The target is a DUF2249 domain-containing protein from Rhizobium.

Target sequence: MTVVEDHILKLDVREIPRVERHPRIFGMLNSLLPDYQLILTVDHDPVPLYYHLEMHYDGMFGWEYLSRGPEIWEVRIRRKKHEGCNCNCGGGH

Starting nanobody, numbered sequentially along the chain like the target: QVQLVESGGGLVQAGGSLRLSCAASGFTASLDVAAWYRQAPGKEREWVAAILLRSGRTRYADSVKGRFTISRDNAKNTVYLQMNSLKPEDTAVYYCNVLSLRDVLSRDYYWGQGTQVTVSA

In silico complex, binder last:
């Protein structure tokens, strides 16, 4: 099996224009294959993003803090592999 | 001015129940999520439960599933946490938190002052 650590997308939202942040984040998250991940760098705890994923993506993503600030926050958002689940969450059907 | 007021905490014996309330006021934007967190002495604040205010969809931490129920009364701008089968490990200050999901990188999320829950053996 191919190790997925080499398939890590990285995005530092501090380096991109504000209007591009939302579409860039969701464009990358929606393109993640199972076991792939996005490492997001921000300057604060991105609590609304966490709830958006938990509430609208029905457990599709794992969330792990790699750094908890105070100045630099890093979050690993991993696309989960759902064994035994017929989950078509997000409107595939 | 945004305000969140938690209430309903107290001292209760193990196996007992409490109902916490969180009253929200002063918001000018639509709120999407309310959540409960708790913080025991010497520990980091941990998430307990959340509810989508519009749909009523809920999520729970594994440590409280089946024992706690989050609910809301949108007419009163109030969120509740019904806590049943309480254990000494549930002892903590409980905080409510509300937020909008319009900007997923927003800093606009708000905490109340907290309400103490103490569960004696």
């Amino acid at each position: 099996m191919t190790v997925v650590e080499d398939h890590i997308l990285k995005l530092d939202v501090r380096e991109i224009p504000r209007v591009e942040r939302h579409p860039r984040i969701f464009g990358m998250l929606n393109s993640l294959l199972p076991d792939y991940q996005l490492i997001l760098t921000v300057d604060h705890d991105p609590v609304p993003l966490y709830y958006h994923l938990e509430m609208h993506y029905d457990g599709m993503f794992g969330w792990e803090y790699l750094s908890r600030g105070p100045e630099i926050w890093e979050v690993r958002i991993r696309r989960k592999k759902h064994e035994g689940c017929n989950c078509n969450c997000g409107g595939g059907h | 001015q945004v305000q969140l007021v938690e209430s309903g905490g107290g001292l209760v014996q193990a196996g007992g129940s409490l109902r916490l309330s969180c009253a929200a006021s002063g918001f000018t934007a639509s709120l999407d999520v309310a959540a409960w967190y708790r913080q025991a002495p010497g520990k980091e604040r941990e998430w307990v439960a959340a509810i989508l205010l519009r749909s009523g969809r809920t999520r729970y931490a594994d440590s409280v599933k089946g024992r706690f129920t989050i609910s809301r009364d949108n007419a009163k701008n109030t969120v509740y946490l019904q806590m049943n089968s309480l254990k000494p490990e549930d002892t903590a200050v409980y905080y409510c938190n509300v937020l909008s999901l319009r900007d997923v990188l927003s800093r606009d999320y708000y905490w109340g002052q907290g309400t103490q829950v103490t569960v004696s053996a």

All structures and binding effects described here are predicted by computation, and none has been measured.

## Design 1: D103T

D103T, in the binder's CDR3, gives a far poorer predicted binder than the parent, which is the starting nanobody. The aspartate only grazes the target's P48, yet with threonine no reliable complex is obtained. So faint a contact does not explain the loss, although the charge may matter.

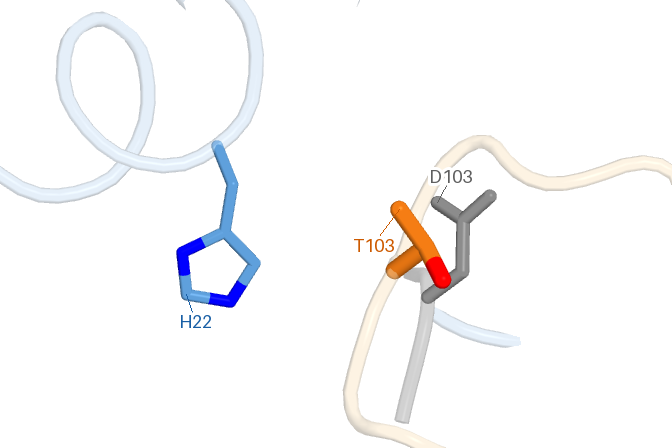
D103T beside the target's H22, with the old side chain in gray, the new one in orange and target residues in blue. Throughout, dashed lines are the polar contacts of just the one model drawn; the description keeps to bonds found in a majority of the models.

## Design 2: L52D

With L52D in CDR2, the design scores level with the parent and is not kept. Leucine packs against the target's M55, whereas aspartate only brushes M55 and H56. The binder's V33 picks up M55 while its Y37 stops packing on the target's Y51, so gains and losses may roughly cancel.

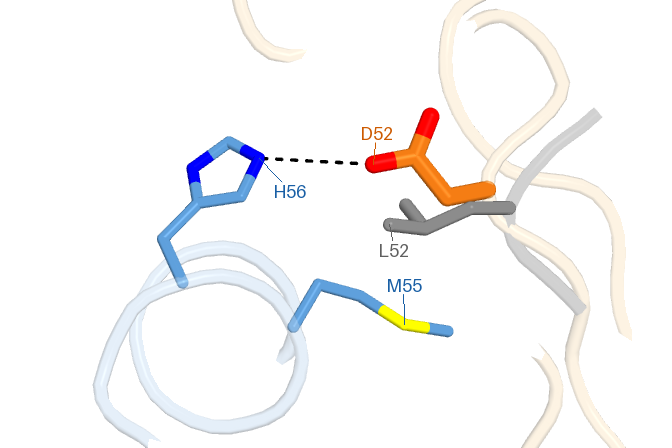
L52D with the target's M55 and H56.

## Design 3: D103L

The D103L design is expected to be a much weaker binder. A hydrophobic side chain might seem a good partner for the target's nearby P48, but the model cannot place this variant with confidence. Threonine and leucine both remove the carboxylate, which suggests that it contributes more than the parent's contacts reveal.

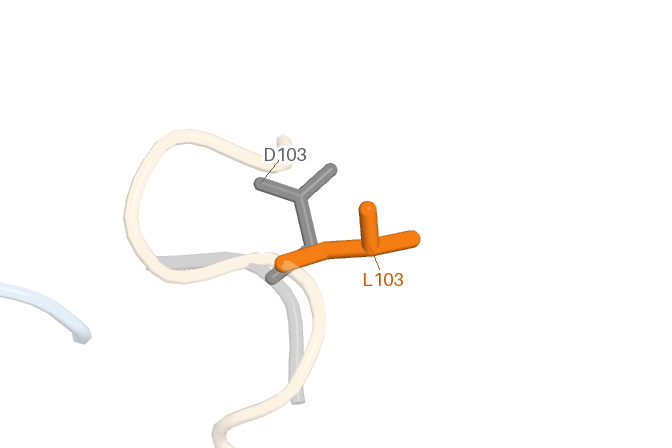
D103L, with no target residue close enough to be drawn.

## Design 4: L52A

L52A scores below the parent. A methyl group replaces the leucine that rests on the target's M55, and the binding mode becomes uncertain. Lost hydrophobic packing cannot be the whole reason, since aspartate also gives up most of that contact and is tolerated.

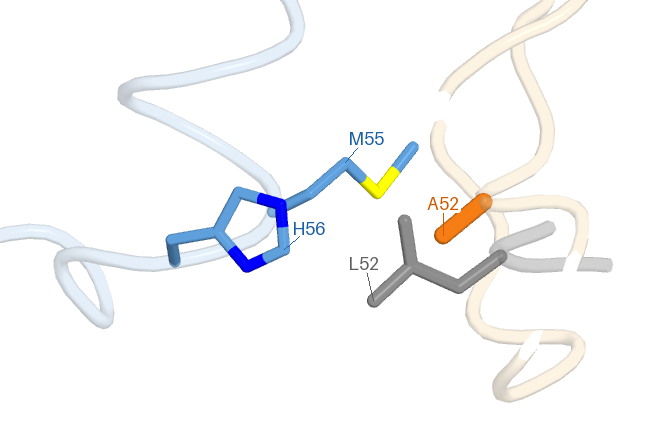
L52A with the target's M55 and H56.

## Design 5: L105Y

The CDR3 edit L105Y yields a far poorer predicted binder. Leucine lies against the target's V13, R21 and I25, and its backbone hydrogen-bonds to the target's H44. Tyrosine leaves no dependable pose to inspect, but its polar hydroxyl may be hard to accommodate in this largely nonpolar patch.

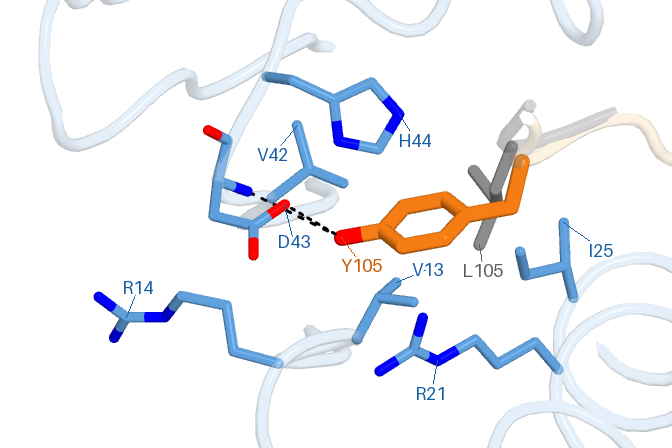
L105Y among the target's V13, R14, R21, I25, V42, D43 and H44.

## Design 6: L52M

L52M leaves predicted binding essentially unchanged, and leucine stays. Methionine packs on the target's M55 as leucine does, consistent with an exchange between hydrophobic side chains of similar size. The binder's L101 loses contact with the target's H52 at no evident cost.

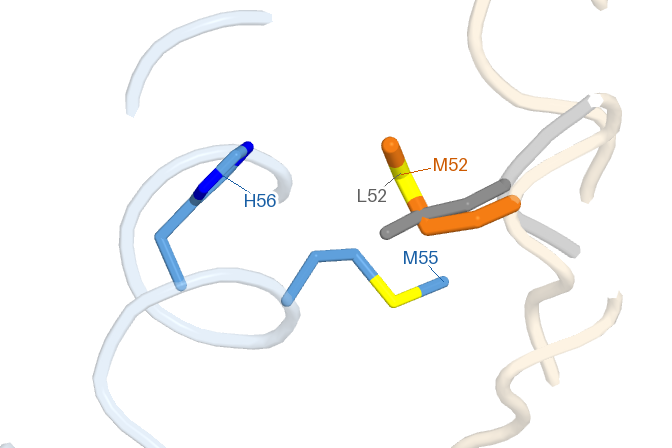
L52M with the target's M55 and H56.

## Design 7: R57K

R57K, in CDR2, is expected to be a stronger binder and becomes the new parent. Lysine preserves arginine's salt bridge with the target's D58 and adds a hydrogen bond to the backbone of the target's M55. Its compact amino group probably fits where it can serve both partners.

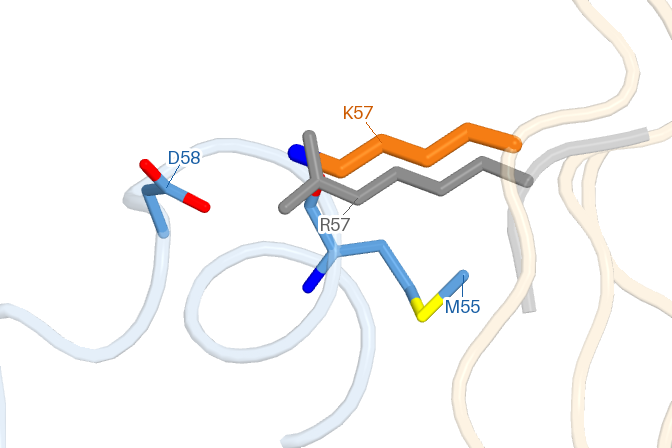
R57K with the target's M55 and D58.

## Design 8: L52R

Added to the R57K parent, L52R scores far below it. Leucine here contacts the target's M55 and H56, while the arginine variant has no trustworthy placement. As aspartate is tolerated, charge in itself is unlikely to be the problem. A long, positive side chain near the binder's K57 and R59 may instead crowd or repel them.

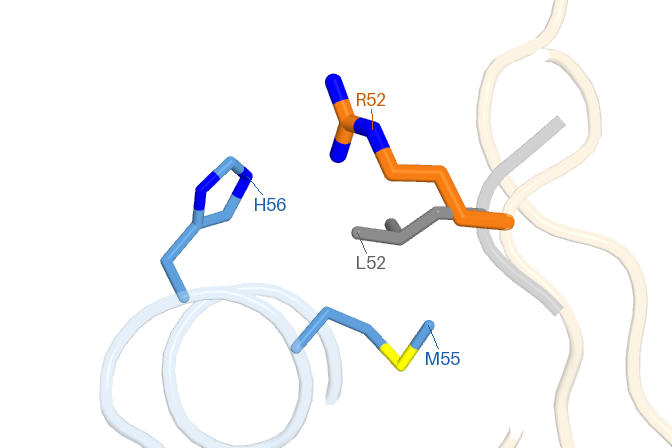
L52R with the target's M55 and H56.

## Design 9: L99S

The CDR3 edit L99S produces a far better predicted binder and is carried forward with R57K. Leucine packs on the target's P48 and Y51, and serine retains only Y51. Around it, the binder's N97 gains a hydrogen bond to Y51, and its W47 and R59 gain packing on the target's E54 and D58, respectively. The binder's A50 lets go of Y51, and its L101 of the target's H52. The smaller, polar side chain plausibly lets the target's tyrosine settle into a more favorable position.

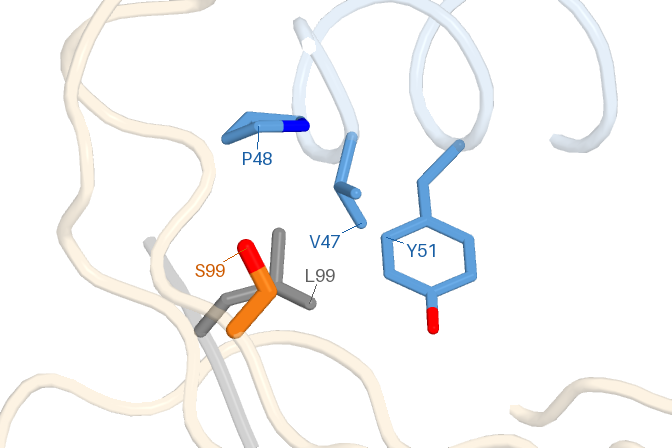
L99S with the target's V47, P48 and Y51.

## Design 10: L105P

With L105P, the design is expected to be much weaker than the R57K+L99S parent. Leucine packs on the target's R21 and I25 and makes a backbone hydrogen bond to its H44. The proline variant is not docked convincingly. Proline has no amide hydrogen, restricts the backbone and has little reach, so it could disturb both kinds of contact.

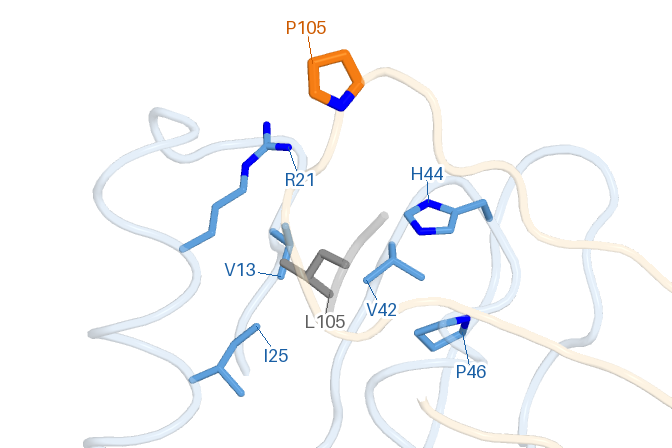
L105P laid onto the parent's pose, with the target's V13, R21, I25, V42, H44 and P46.

## Design 11: V104G

V104G, also in CDR3, scores far below the parent. Valine sits among the target's F26, P48, L49 and H52, and its backbone hydrogen-bonds to that of L49. No reliable pose emerges with glycine, which presumably empties this pocket and loosens the loop.

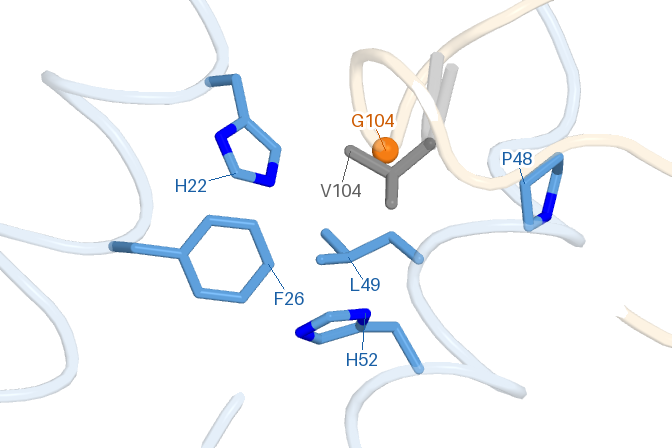
V104G among the target's H22, F26, P48, L49 and H52.

## Design 12: S106R

S106R makes a far poorer predicted binder. This CDR3 serine lightly touches the target's H44 and P48. Arginine packs on P48, but the binder's Y109 loses its contact with the target's D45. The bulkier residue may displace its neighbors, though these modest changes do not fully account for so large a drop.

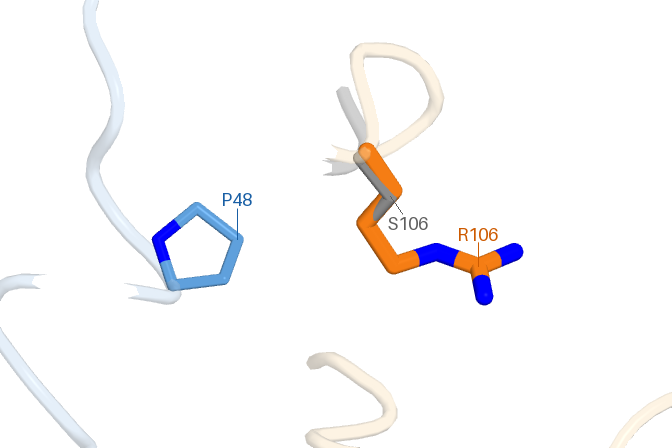
S106R with the target's P48.

## Design 13: R59F

The design carrying R59F in CDR2 is expected to be a much weaker binder. Arginine lies along the target's E54, M55 and D58, forming a salt bridge with E54 and a hydrogen bond to its backbone. Phenylalanine can provide neither polar interaction on this acidic surface, which may be why the complex is no longer confidently modelled.

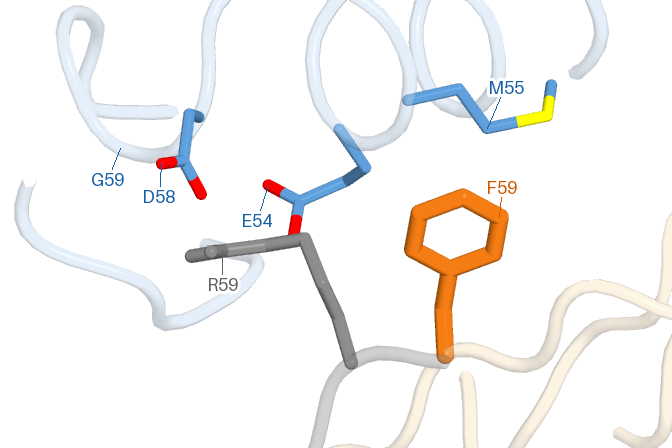
R59F with the target's E54, M55, D58 and G59.

## Design 14: R107Y

R107Y, in CDR3, scores far below the parent. Tyrosine still packs on the target's H44, as arginine does, but the salt bridge with the target's D43 disappears. Because the packing survives, the missing charge pair is the likeliest cause.

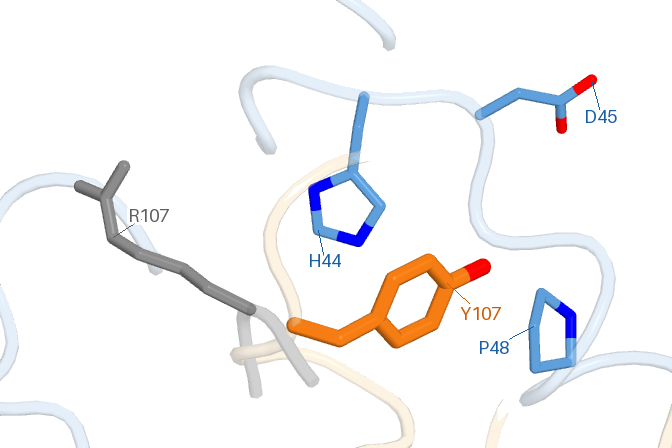
R107Y with the target's H44, D45 and P48, the parent laid onto the new pose.

## Design 15: R59S

R59S gives a much poorer predicted binder. Serine hydrogen-bonds to the target's E54 and touches M55, but lacks arginine's salt bridge and its reach to D58. The binder's A50 also loses contact with M55. Together with R59F, this suggests that neither bulk nor a neutral hydrogen bond can replace a long, positively charged side chain here.

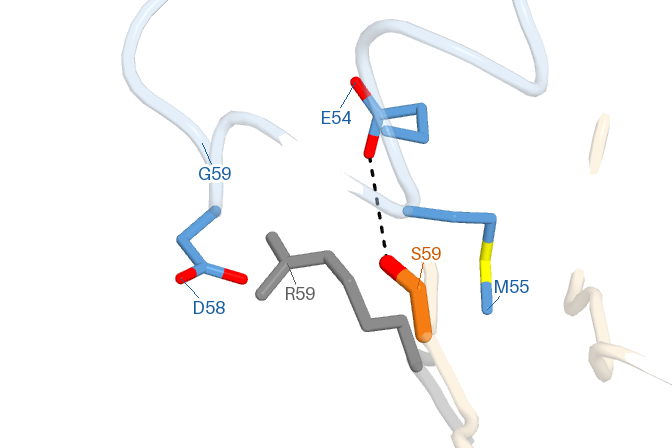
R59S with the target's E54, M55, D58 and G59.

## Design 16: L105F

L105F is expected to be a stronger binder, and it joins R57K+L99S in the parent. Phenylalanine keeps leucine's packing on the target's R21 and I25 and the backbone hydrogen bond to H44, while extending to V13, L40 and V42. The ring appears to fill this hydrophobic pocket more completely. The contrast with L105Y points to the hydroxyl as tyrosine's liability, although that edit was made on an earlier parent.

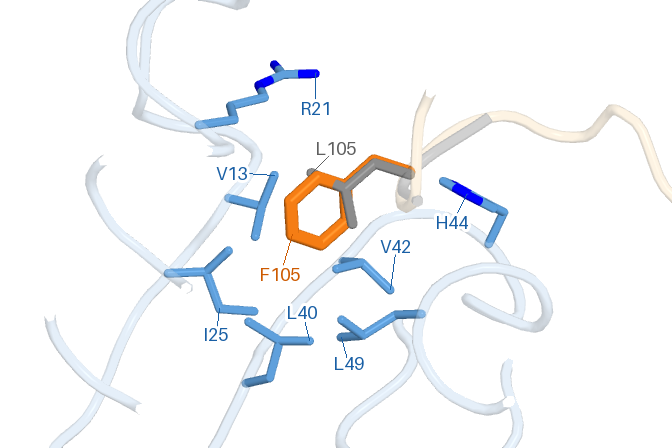
L105F among the target's V13, R21, I25, L40, V42, H44 and L49.

## Design 17: F105I

F105I scores below the new parent. Isoleucine holds on to the target's V13 and I25 and the backbone bond to H44, but gives up R21, L40 and V42. Next door, the binder's V104 loses its backbone hydrogen bond to the target's H22 and its packing on P48. A shorter, branched side chain seems to underfill the pocket and shift the loop.

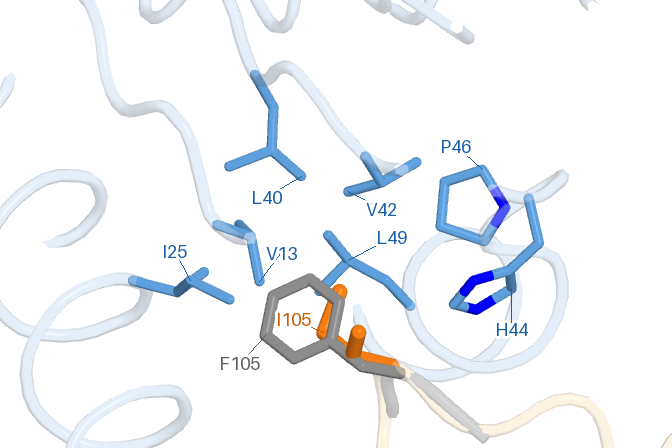
F105I among the target's V13, I25, L40, V42, H44, P46 and L49.

## Design 18: V104Y

The V104Y design is a far poorer predicted binder. Tyrosine retains valine's packing on the target's H22, F26, P48, L49 and H52 and its backbone bonds to H22 and L49, and even adds a hydrogen bond to H52. The binder's F105 gains the target's P46, while its S106 loses a backbone hydrogen bond to the target's H44. These contacts do not explain the size of the loss, though the large ring may strain a site suited to valine.

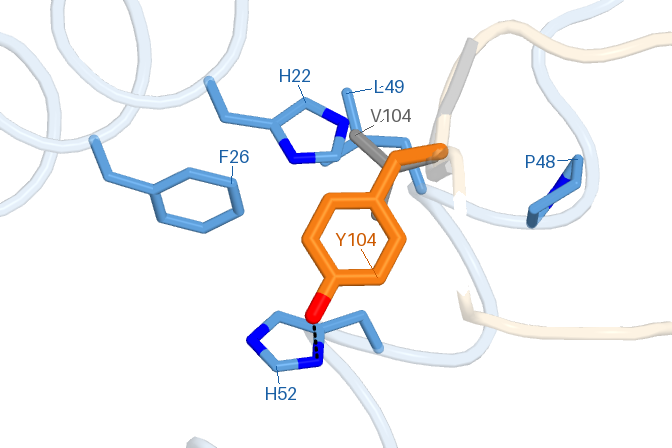
V104Y among the target's H22, F26, P48, L49 and H52.

## What the predictions favor

The best design overall is R57K+L99S+L105F, which has a confidently modelled interface and is expected to be a far stronger binder than the starting nanobody.

Final sequence: QVQLVESGGGLVQAGGSLRLSCAASGFTASLDVAAWYRQAPGKEREWVAAILLRSGKTRYADSVKGRFTISRDNAKNTVYLQMNSLKPEDTAVYYCNVSSLRDVFSRDYYWGQGTQVTVSA

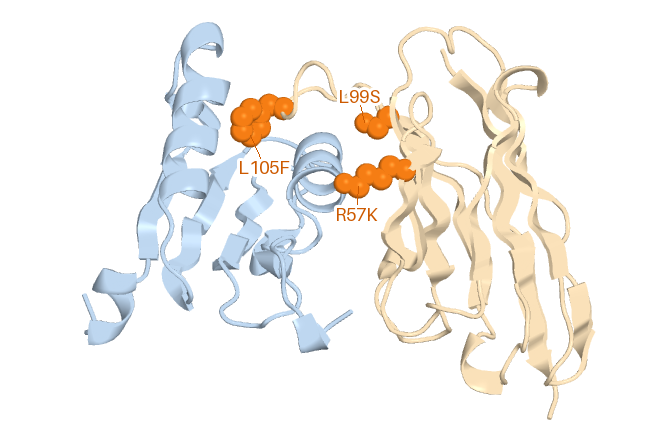
The final complex, with the target in pale blue, the binder in pale orange and the side chains that differ from the start as orange spheres.

The predictions favor a CDR3 with closely fitted hydrophobic side chains. The binder's position 104 prefers valine over glycine or tyrosine against the target's H22, F26, P48, L49 and H52. Position 105 does best with phenylalanine, reaching the target's V13, I25, L40 and V42, and poorly with tyrosine or proline. The target's Y51 is cradled by the binder's V33, A35, Y37 and N97, and here a small serine at binder position 99 is preferred to leucine.

Around these contacts, the models favor complementary charges: the binder's K57 with the target's D58, R59 with E54 and D58, and R107 with D43. The binder's D103 pairs with the target's R18 and hydrogen-bonds to H22 in the final model, which may explain its earlier sensitivity. Binder position 52 accepts leucine, methionine or aspartate, but not alanine or arginine. The predictions argue against neutral replacements at binder positions 59, 103 and 107, and against the added bulk of tyrosine at 104 or arginine at 106.